Student: The target is an NlpC/P60 family protein from Stappiaceae.

Target sequence: MSWSNDYIGIPFSEFGRTRSGCDCYGLAVLVYAEQLGMKLTSYAGDYVSCDERNELNGLFSSAIEIGPWTRVEGPALPFDIALFRIGPMAAHCGLVIKEGVMLHVQGEDQAKVESYQGGSWKHRLLGHYRHDGVVGRSHD

Starting binder: SRLAKLRRRLRELFRSMARRAVEDEEIVREIMRMLESGEEPLYKVVEIIYMLAYDLKEATDDPEKRRELKEYMDELNEIHKEYDRIVDEEQ

In silico complex, binder last:
Amino acid sequence: MSWSNDYIGIPFSEFGRTRSGCDCYGLAVLVYAEQLGMKLTSYAGDYVSCDERNELNGLFSSAIEIGPWTRVEGPALPFDIALFRIGPMAAHCGLVIKEGVMLHVQGEDQAKVESYQGGSWKHRLLGHYRHDGVVGRSHD
Amino acid sequence: SRLAKLRRRLRELFRSMARRAVEDEEIVREIMRMLESGEEPLYKVVEIIYMLAYDLKEATDDPEKRRELKEYMDELNEIHKEYDRIVDEEQ
């Protein structure tokens, strides 16, 4: 996947949306802007937290109001968001490169390509979400 | 088995929490049914109990009750982590 190679090694940065640092959603924001020319809603500095709130982690499962995401019922395609549980009220996301393989970044690591068809990510997978702007392009 | 032990740990923890903090007997019965039936993946039952504890904590200003519910939430988080460790290691 040639486009994903440009992002490998970007360090984790909470609320980061640039090549100098990204969080998990921030990496998707960066990639959509650079590869698709699409501006995703950014939440850097705005609204994840009050104490113990899970609003960012639930963003994609109820995303119609914040961004136009639709649950994927078929195979995952490039640029889909894969969403994973990482705690009782906490989630992680990765950007699909091809079915079963994602580009993602999480704390204490750098952006990397990783399979989620097995290992610890498979049983954590909650589902995939596709941006309505990408769906419109596919119909066109 | 390790999951069976973890399920017993969750059941005991929830019984403790229910005695101290949960007034709605129907909610207690439904959660106990989930724990006894085994139909739901264990992590889902942990998440349900965690959300209940969170909601109860946010509904009270009593610092003692808030501290107690936080302690249950911490224990639930450890059970959630242990579930993931068990599944990771058994793959």

Tutor: Every structure and binding effect we discuss is computed, not measured.

Student: The first trial mutates the binder's aspartate 55, which has no steady target contact, to alanine. Is predicted binding stronger or weaker?

Tutor: Far weaker, with no reliable bound structure. The contacts don't explain why. The starting binder remains our working design.

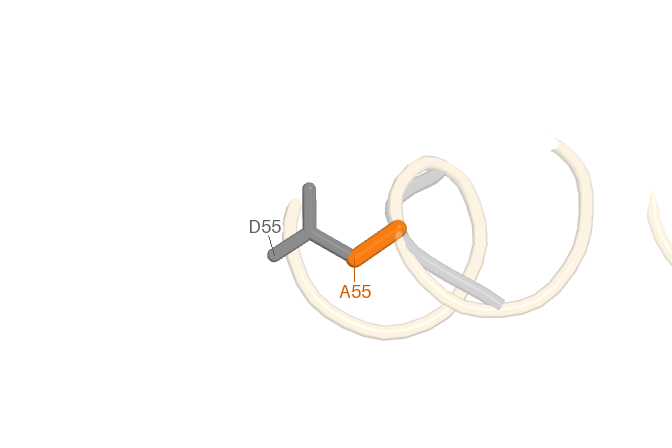
Aspartate 55 to alanine, old side chain gray and new orange, with no target residue (blue in other close-ups) near enough to draw. In every panel, a dashed line is a polar contact in that particular model; the discussion ignores those that don't recur across predictions.

Student: Next come tyrosine 43 to tryptophan and methionine 51 to arginine, in helix 3. The old residues touch target Arg85 and Met89, respectively. Would this bind better or worse?

Tutor: Better, by prediction, and both enter the working design. Those contacts persist, and Trp43 also reaches target Leu126. The larger ring may bury more surface, but neither mutation is tested alone.

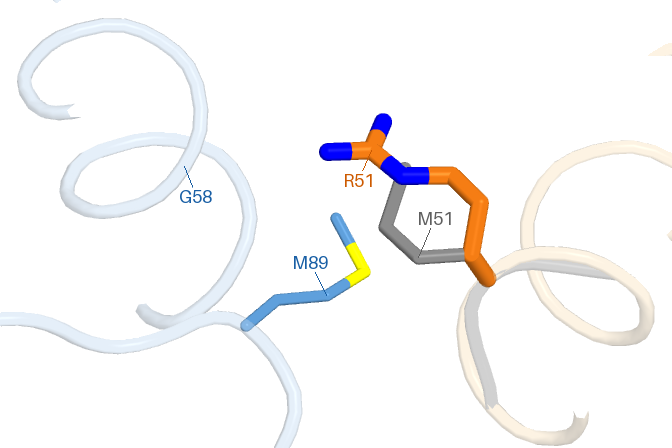
Methionine 51 to arginine, beside target Gly58 and Met89.

Student: Valine 87, in helix 4, rests against target His123. How does mutating it to methionine change binding?

Tutor: It boosts predicted binding and is carried forward. Met87 still touches His123, and its longer, flexible side chain probably fits the ring better.

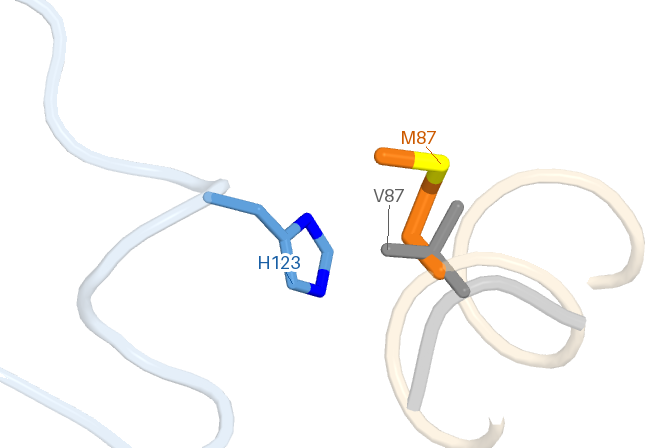
Valine 87 to methionine, beside target His123.

Student: At that same His123 contact, does methionine 87 to threonine make a stronger or weaker binder?

Tutor: Weaker, as modelled, so methionine stays. Threonine keeps the contact, but it is short and branched like valine, and likely offers less nonpolar surface than methionine.

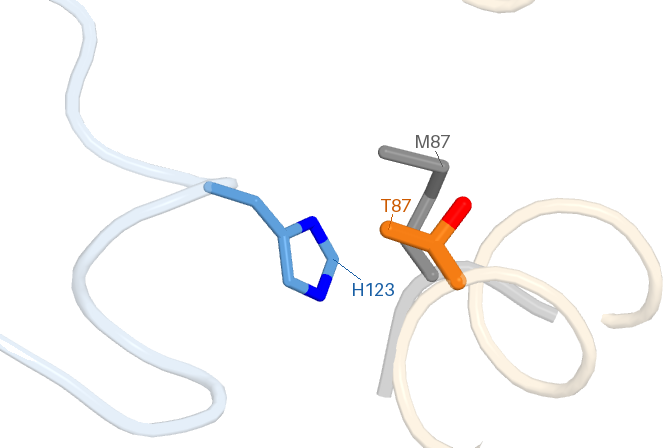
Methionine 87 to threonine, beside target His123.

Student: In helix 3, Glu47 touches target Pro88, and Tyr50 touches Pro88 and Met89. Would glutamate 47 to alanine with tyrosine 50 to phenylalanine bind better or worse?

Tutor: Far worse than the working design, with no dependable complex predicted. Losing the carboxylate, the hydroxyl or both could be responsible.

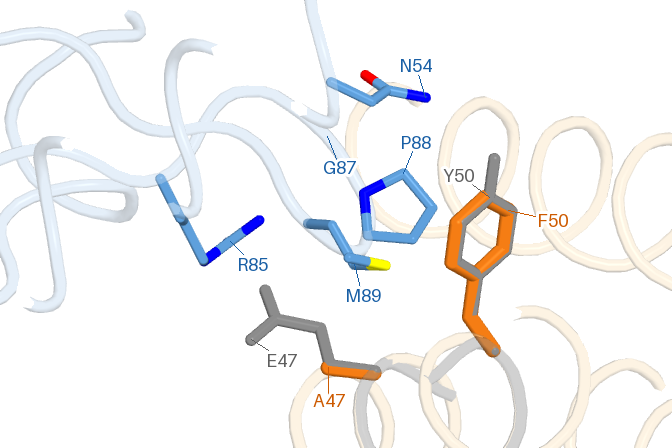
Glutamate 47 to alanine and tyrosine 50 to phenylalanine, near target Pro88 and Met89.

Student: Against the same target residues, what do glutamate 47 to aspartate and tyrosine 50 to leucine do?

Tutor: They sharply erode predicted binding and leave the binder's placement uncertain. The charge is preserved, so the acid's reach or the aromatic ring may matter.

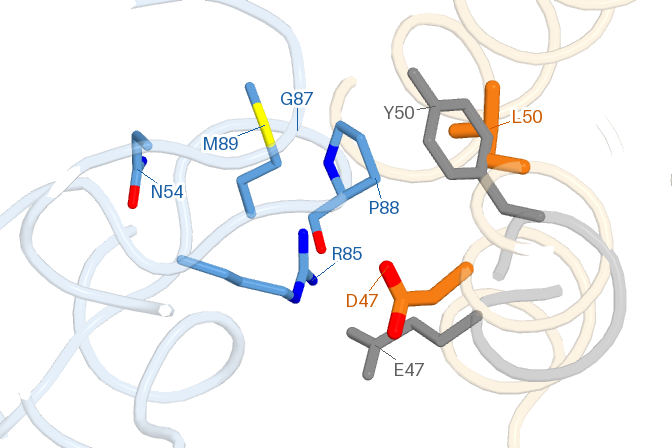
Glutamate 47 to aspartate and tyrosine 50 to leucine, near target Pro88 and Met89.

Student: Now take glutamate 47 to arginine and arginine 51 to glutamine, which start out against target Pro88 and Met89, respectively. Stronger or weaker?

Tutor: Much weaker in the prediction, although both contacts survive. Arg47 might be repelled by nearby target Arg85, but its effect can't be separated from that of Gln51.

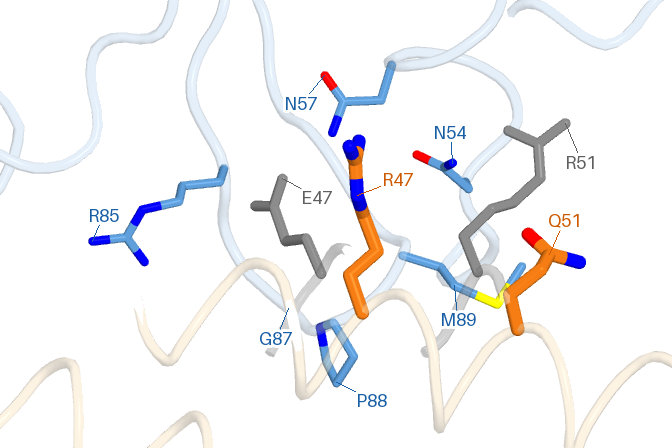
Glutamate 47 to arginine and arginine 51 to glutamine, near target Arg85, Pro88 and Met89.

Student: Asp84, in helix 4, forms salt bridges with target Arg85 and Arg124 and lies against His123 and Arg124. Would aspartate 84 to asparagine bind better or worse?

Tutor: Far worse, with no trustworthy complex computed. Asparagine is similar in size but neutral, which suggests that the negative charge between those arginines is what counts.

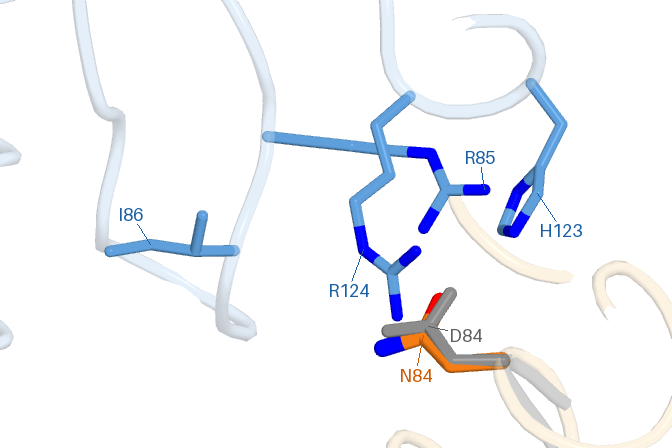
Aspartate 84 to asparagine, near target Arg85, His123 and Arg124.

Student: How does binding respond to glutamate 47 to glutamine, at target Pro88, plus aspartate 84 to lysine, between those arginines?

Tutor: Predicted binding drops steeply, and no clear arrangement emerges. Lysine would plausibly repel both arginines, though the glutamine may also contribute.

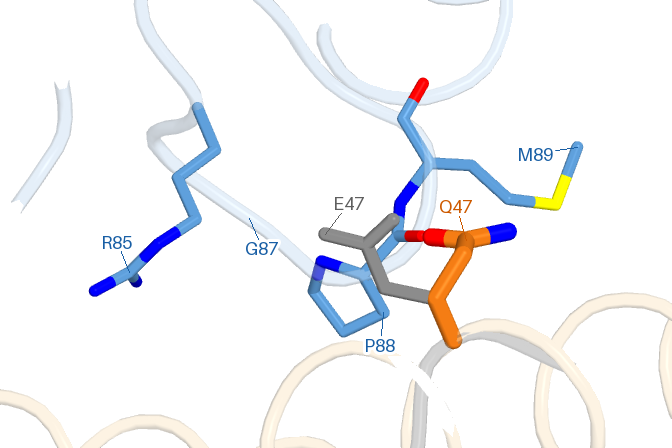
Glutamate 47 to glutamine, near target Arg85, Pro88 and Met89.

Student: Asp88, a helical turn beyond Asp84, has a hydrogen bond to target His123 and a salt bridge with Arg124. Is the aspartate 88 to glutamine variant stronger or weaker?

Tutor: It is expected to be far weaker, and can't be placed with confidence. Glutamine can form hydrogen bonds but not salt bridges, so lost charge is a likely cause, perhaps along with added length.

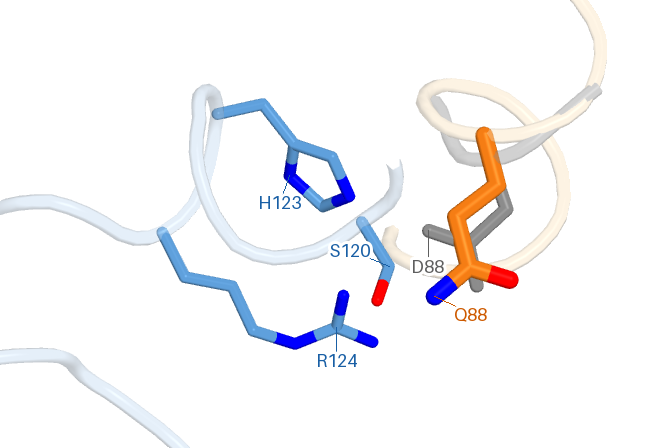
Aspartate 88 to glutamine, near target Ser120, His123 and Arg124.

Student: Tyr54 in helix 3 touches target Met89, and Tyr83 in helix 4 touches target Arg85. Would tyrosine 54 to phenylalanine with tyrosine 83 to glutamate bind better or worse?

Tutor: Much worse, with no convincing complex predicted. Either the hydroxyl at 54 or the ring at 83 could matter. Adding an acid near an arginine apparently guarantees nothing.

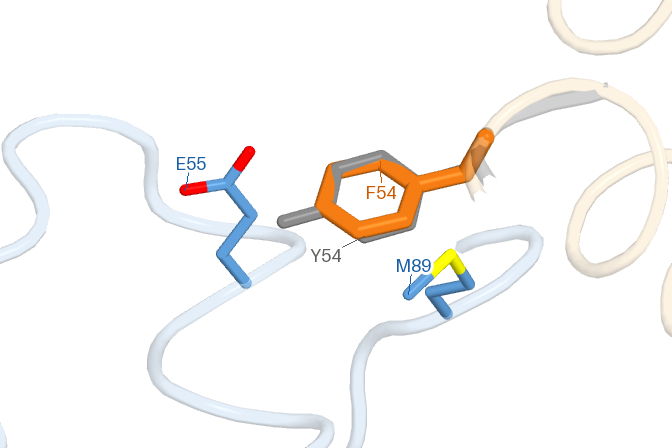
Tyrosine 54 to phenylalanine, near target Glu55 and Met89.

Student: What does glutamate 47 to glutamine do alone, at its contact with target Pro88?

Tutor: It severely erodes modelled binding, leaving no reliable structure. Glutamine has nearly the same shape, so charge probably matters, perhaps through longer-range attraction to target Arg85. Changing Glu47 could therefore account for the earlier paired losses involving it.

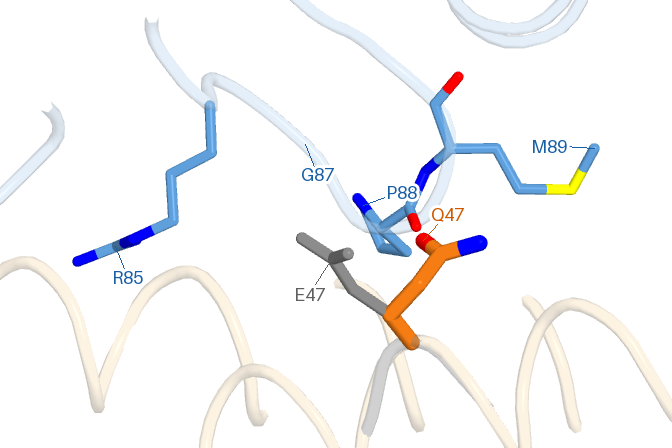
Glutamate 47 to glutamine, near target Arg85, Gly87 and Pro88.

Student: Lys57 in helix 3 has no steady target contact in the working design, while His80 in helix 4 lies against target Gly87 and Pro88. Do lysine 57 to tyrosine and histidine 80 to tyrosine make a stronger or weaker binder?

Tutor: Stronger, by prediction, and both join the working design. Tyr80 keeps that packing and adds hydrogen bonds to target Arg85 and the Gly87 backbone. Tyr57 finds no steady partner, and binder Asn77 loses its packing against Pro88. The contacts point to Tyr80 as the likelier cause, though no trial isolates it.

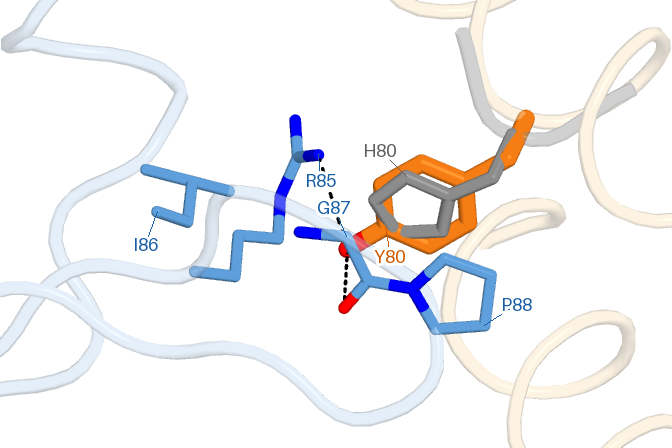
Histidine 80 to tyrosine, near target Arg85, Gly87 and Pro88.

Student: Asn77 now only grazes target Pro88, and Asp88 still holds target His123 and Arg124. Would asparagine 77 to tyrosine with aspartate 88 to tryptophan bind better or worse?

Tutor: Far worse, as computed, with no credible placement. Losing the salt bridge fits the earlier result at 88, though either bulky ring might also crowd the interface.

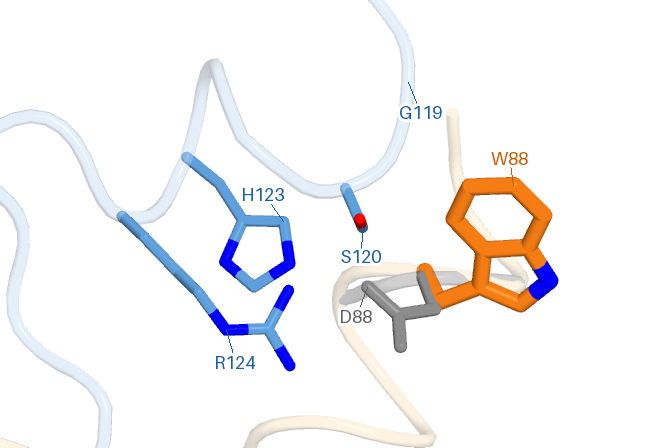
Aspartate 88 to tryptophan, near target Ser120, His123 and Arg124.

Student: Tyr80 engages target Arg85, Gly87 and Pro88, and Met87 meets target His123. How do tyrosine 80 to aspartate and methionine 87 to isoleucine affect binding?

Tutor: They greatly reduce predicted binding, and the complex is uncertain. Aspartate probably can't reach tyrosine's partners, and isoleucine brings back branching at 87. Either could hurt.

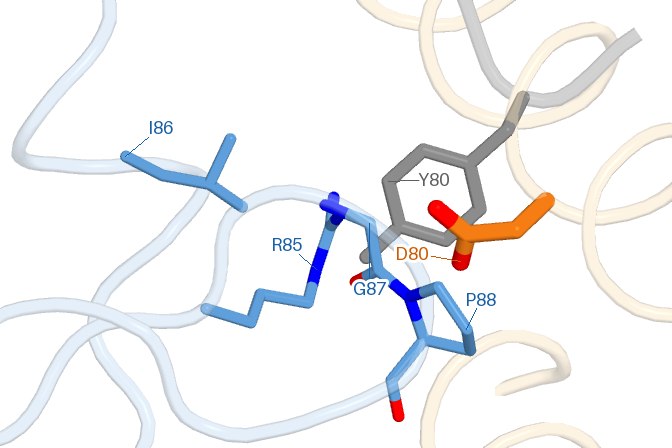
Tyrosine 80 to aspartate, near target Arg85, Gly87 and Pro88.

Student: Take tyrosine 80 to methionine at that same site, with aspartate 84 to glutamate between target Arg85 and Arg124. Stronger or weaker?

Tutor: Far weaker in the prediction, without a well-defined complex. Methionine lacks the ring and hydroxyl, while glutamate keeps the charge but may misplace it.

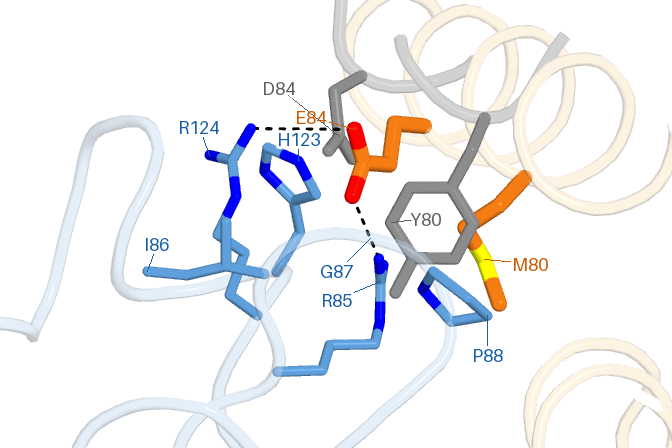
Tyrosine 80 to methionine and aspartate 84 to glutamate, near target Arg85, Pro88 and Arg124.

Student: Asp84 pairs with target Arg85 and Arg124, and Asp88 with target His123 and Arg124. Would aspartate 84 to isoleucine with aspartate 88 to arginine bind better or worse?

Tutor: Much worse, with no dependable bound structure predicted. Both acids disappear, and the new positive charge likely opposes the target's arginines.

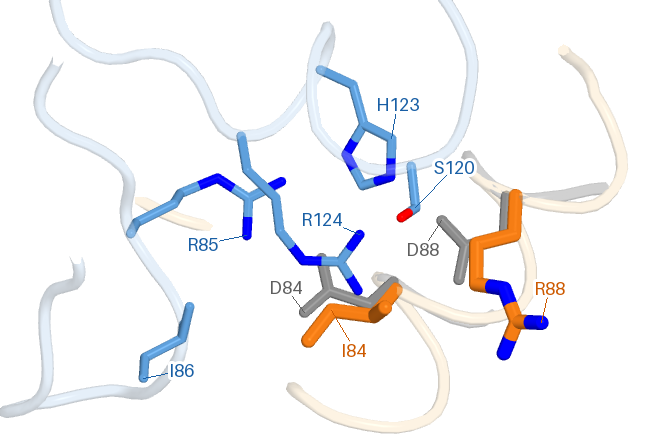
Aspartate 84 to isoleucine and aspartate 88 to arginine, near target Arg85, His123 and Arg124.

Student: Which design is best overall?

Tutor: The working design with Trp43, Arg51, Tyr57, Tyr80 and Met87. It is predicted to bind far better than the start, with a confidently modelled interface.

Final sequence: SRLAKLRRRLRELFRSMARRAVEDEEIVREIMRMLESGEEPLWKVVEIIYRLAYDLYEATDDPEKRRELKEYMDELNEIYKEYDRIMDEEQ

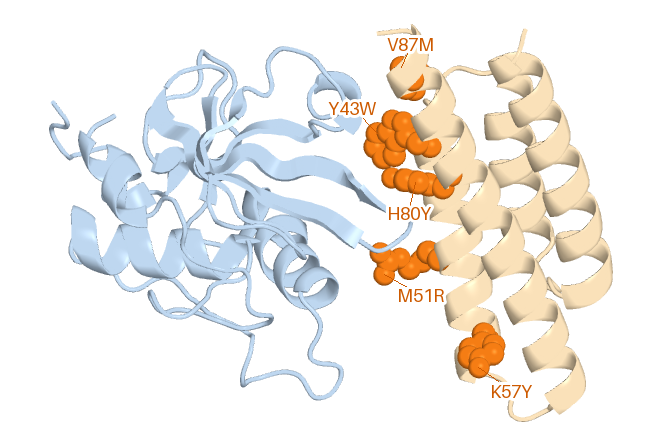
The final complex, target pale blue and binder pale orange, with mutated side chains as orange spheres.

Student: What does this target want from a binder?

Tutor: The predictions favor acids facing its Arg85 and Arg124, surrounded by large packing side chains. On binder helix 4, that means aspartates at 84 and 88, methionine at 87 against target His123, and probably tyrosine at 80 for both packing and hydrogen bonds. On helix 3, they favor glutamate at 47 beside target Pro88, and aspartate at 55 despite its lack of steady contact.

Paired mutations give less certain support for Tyr50 and Tyr54 over the target's nonpolar Pro88 and Met89 loop, and for Trp43 and Tyr83 against target Arg85. The predictions argue against neutralizing or reversing the interface acids, or putting a short, branched residue at 87. Even swaps that look conservative, such as an acid to its amide, carry large predicted losses.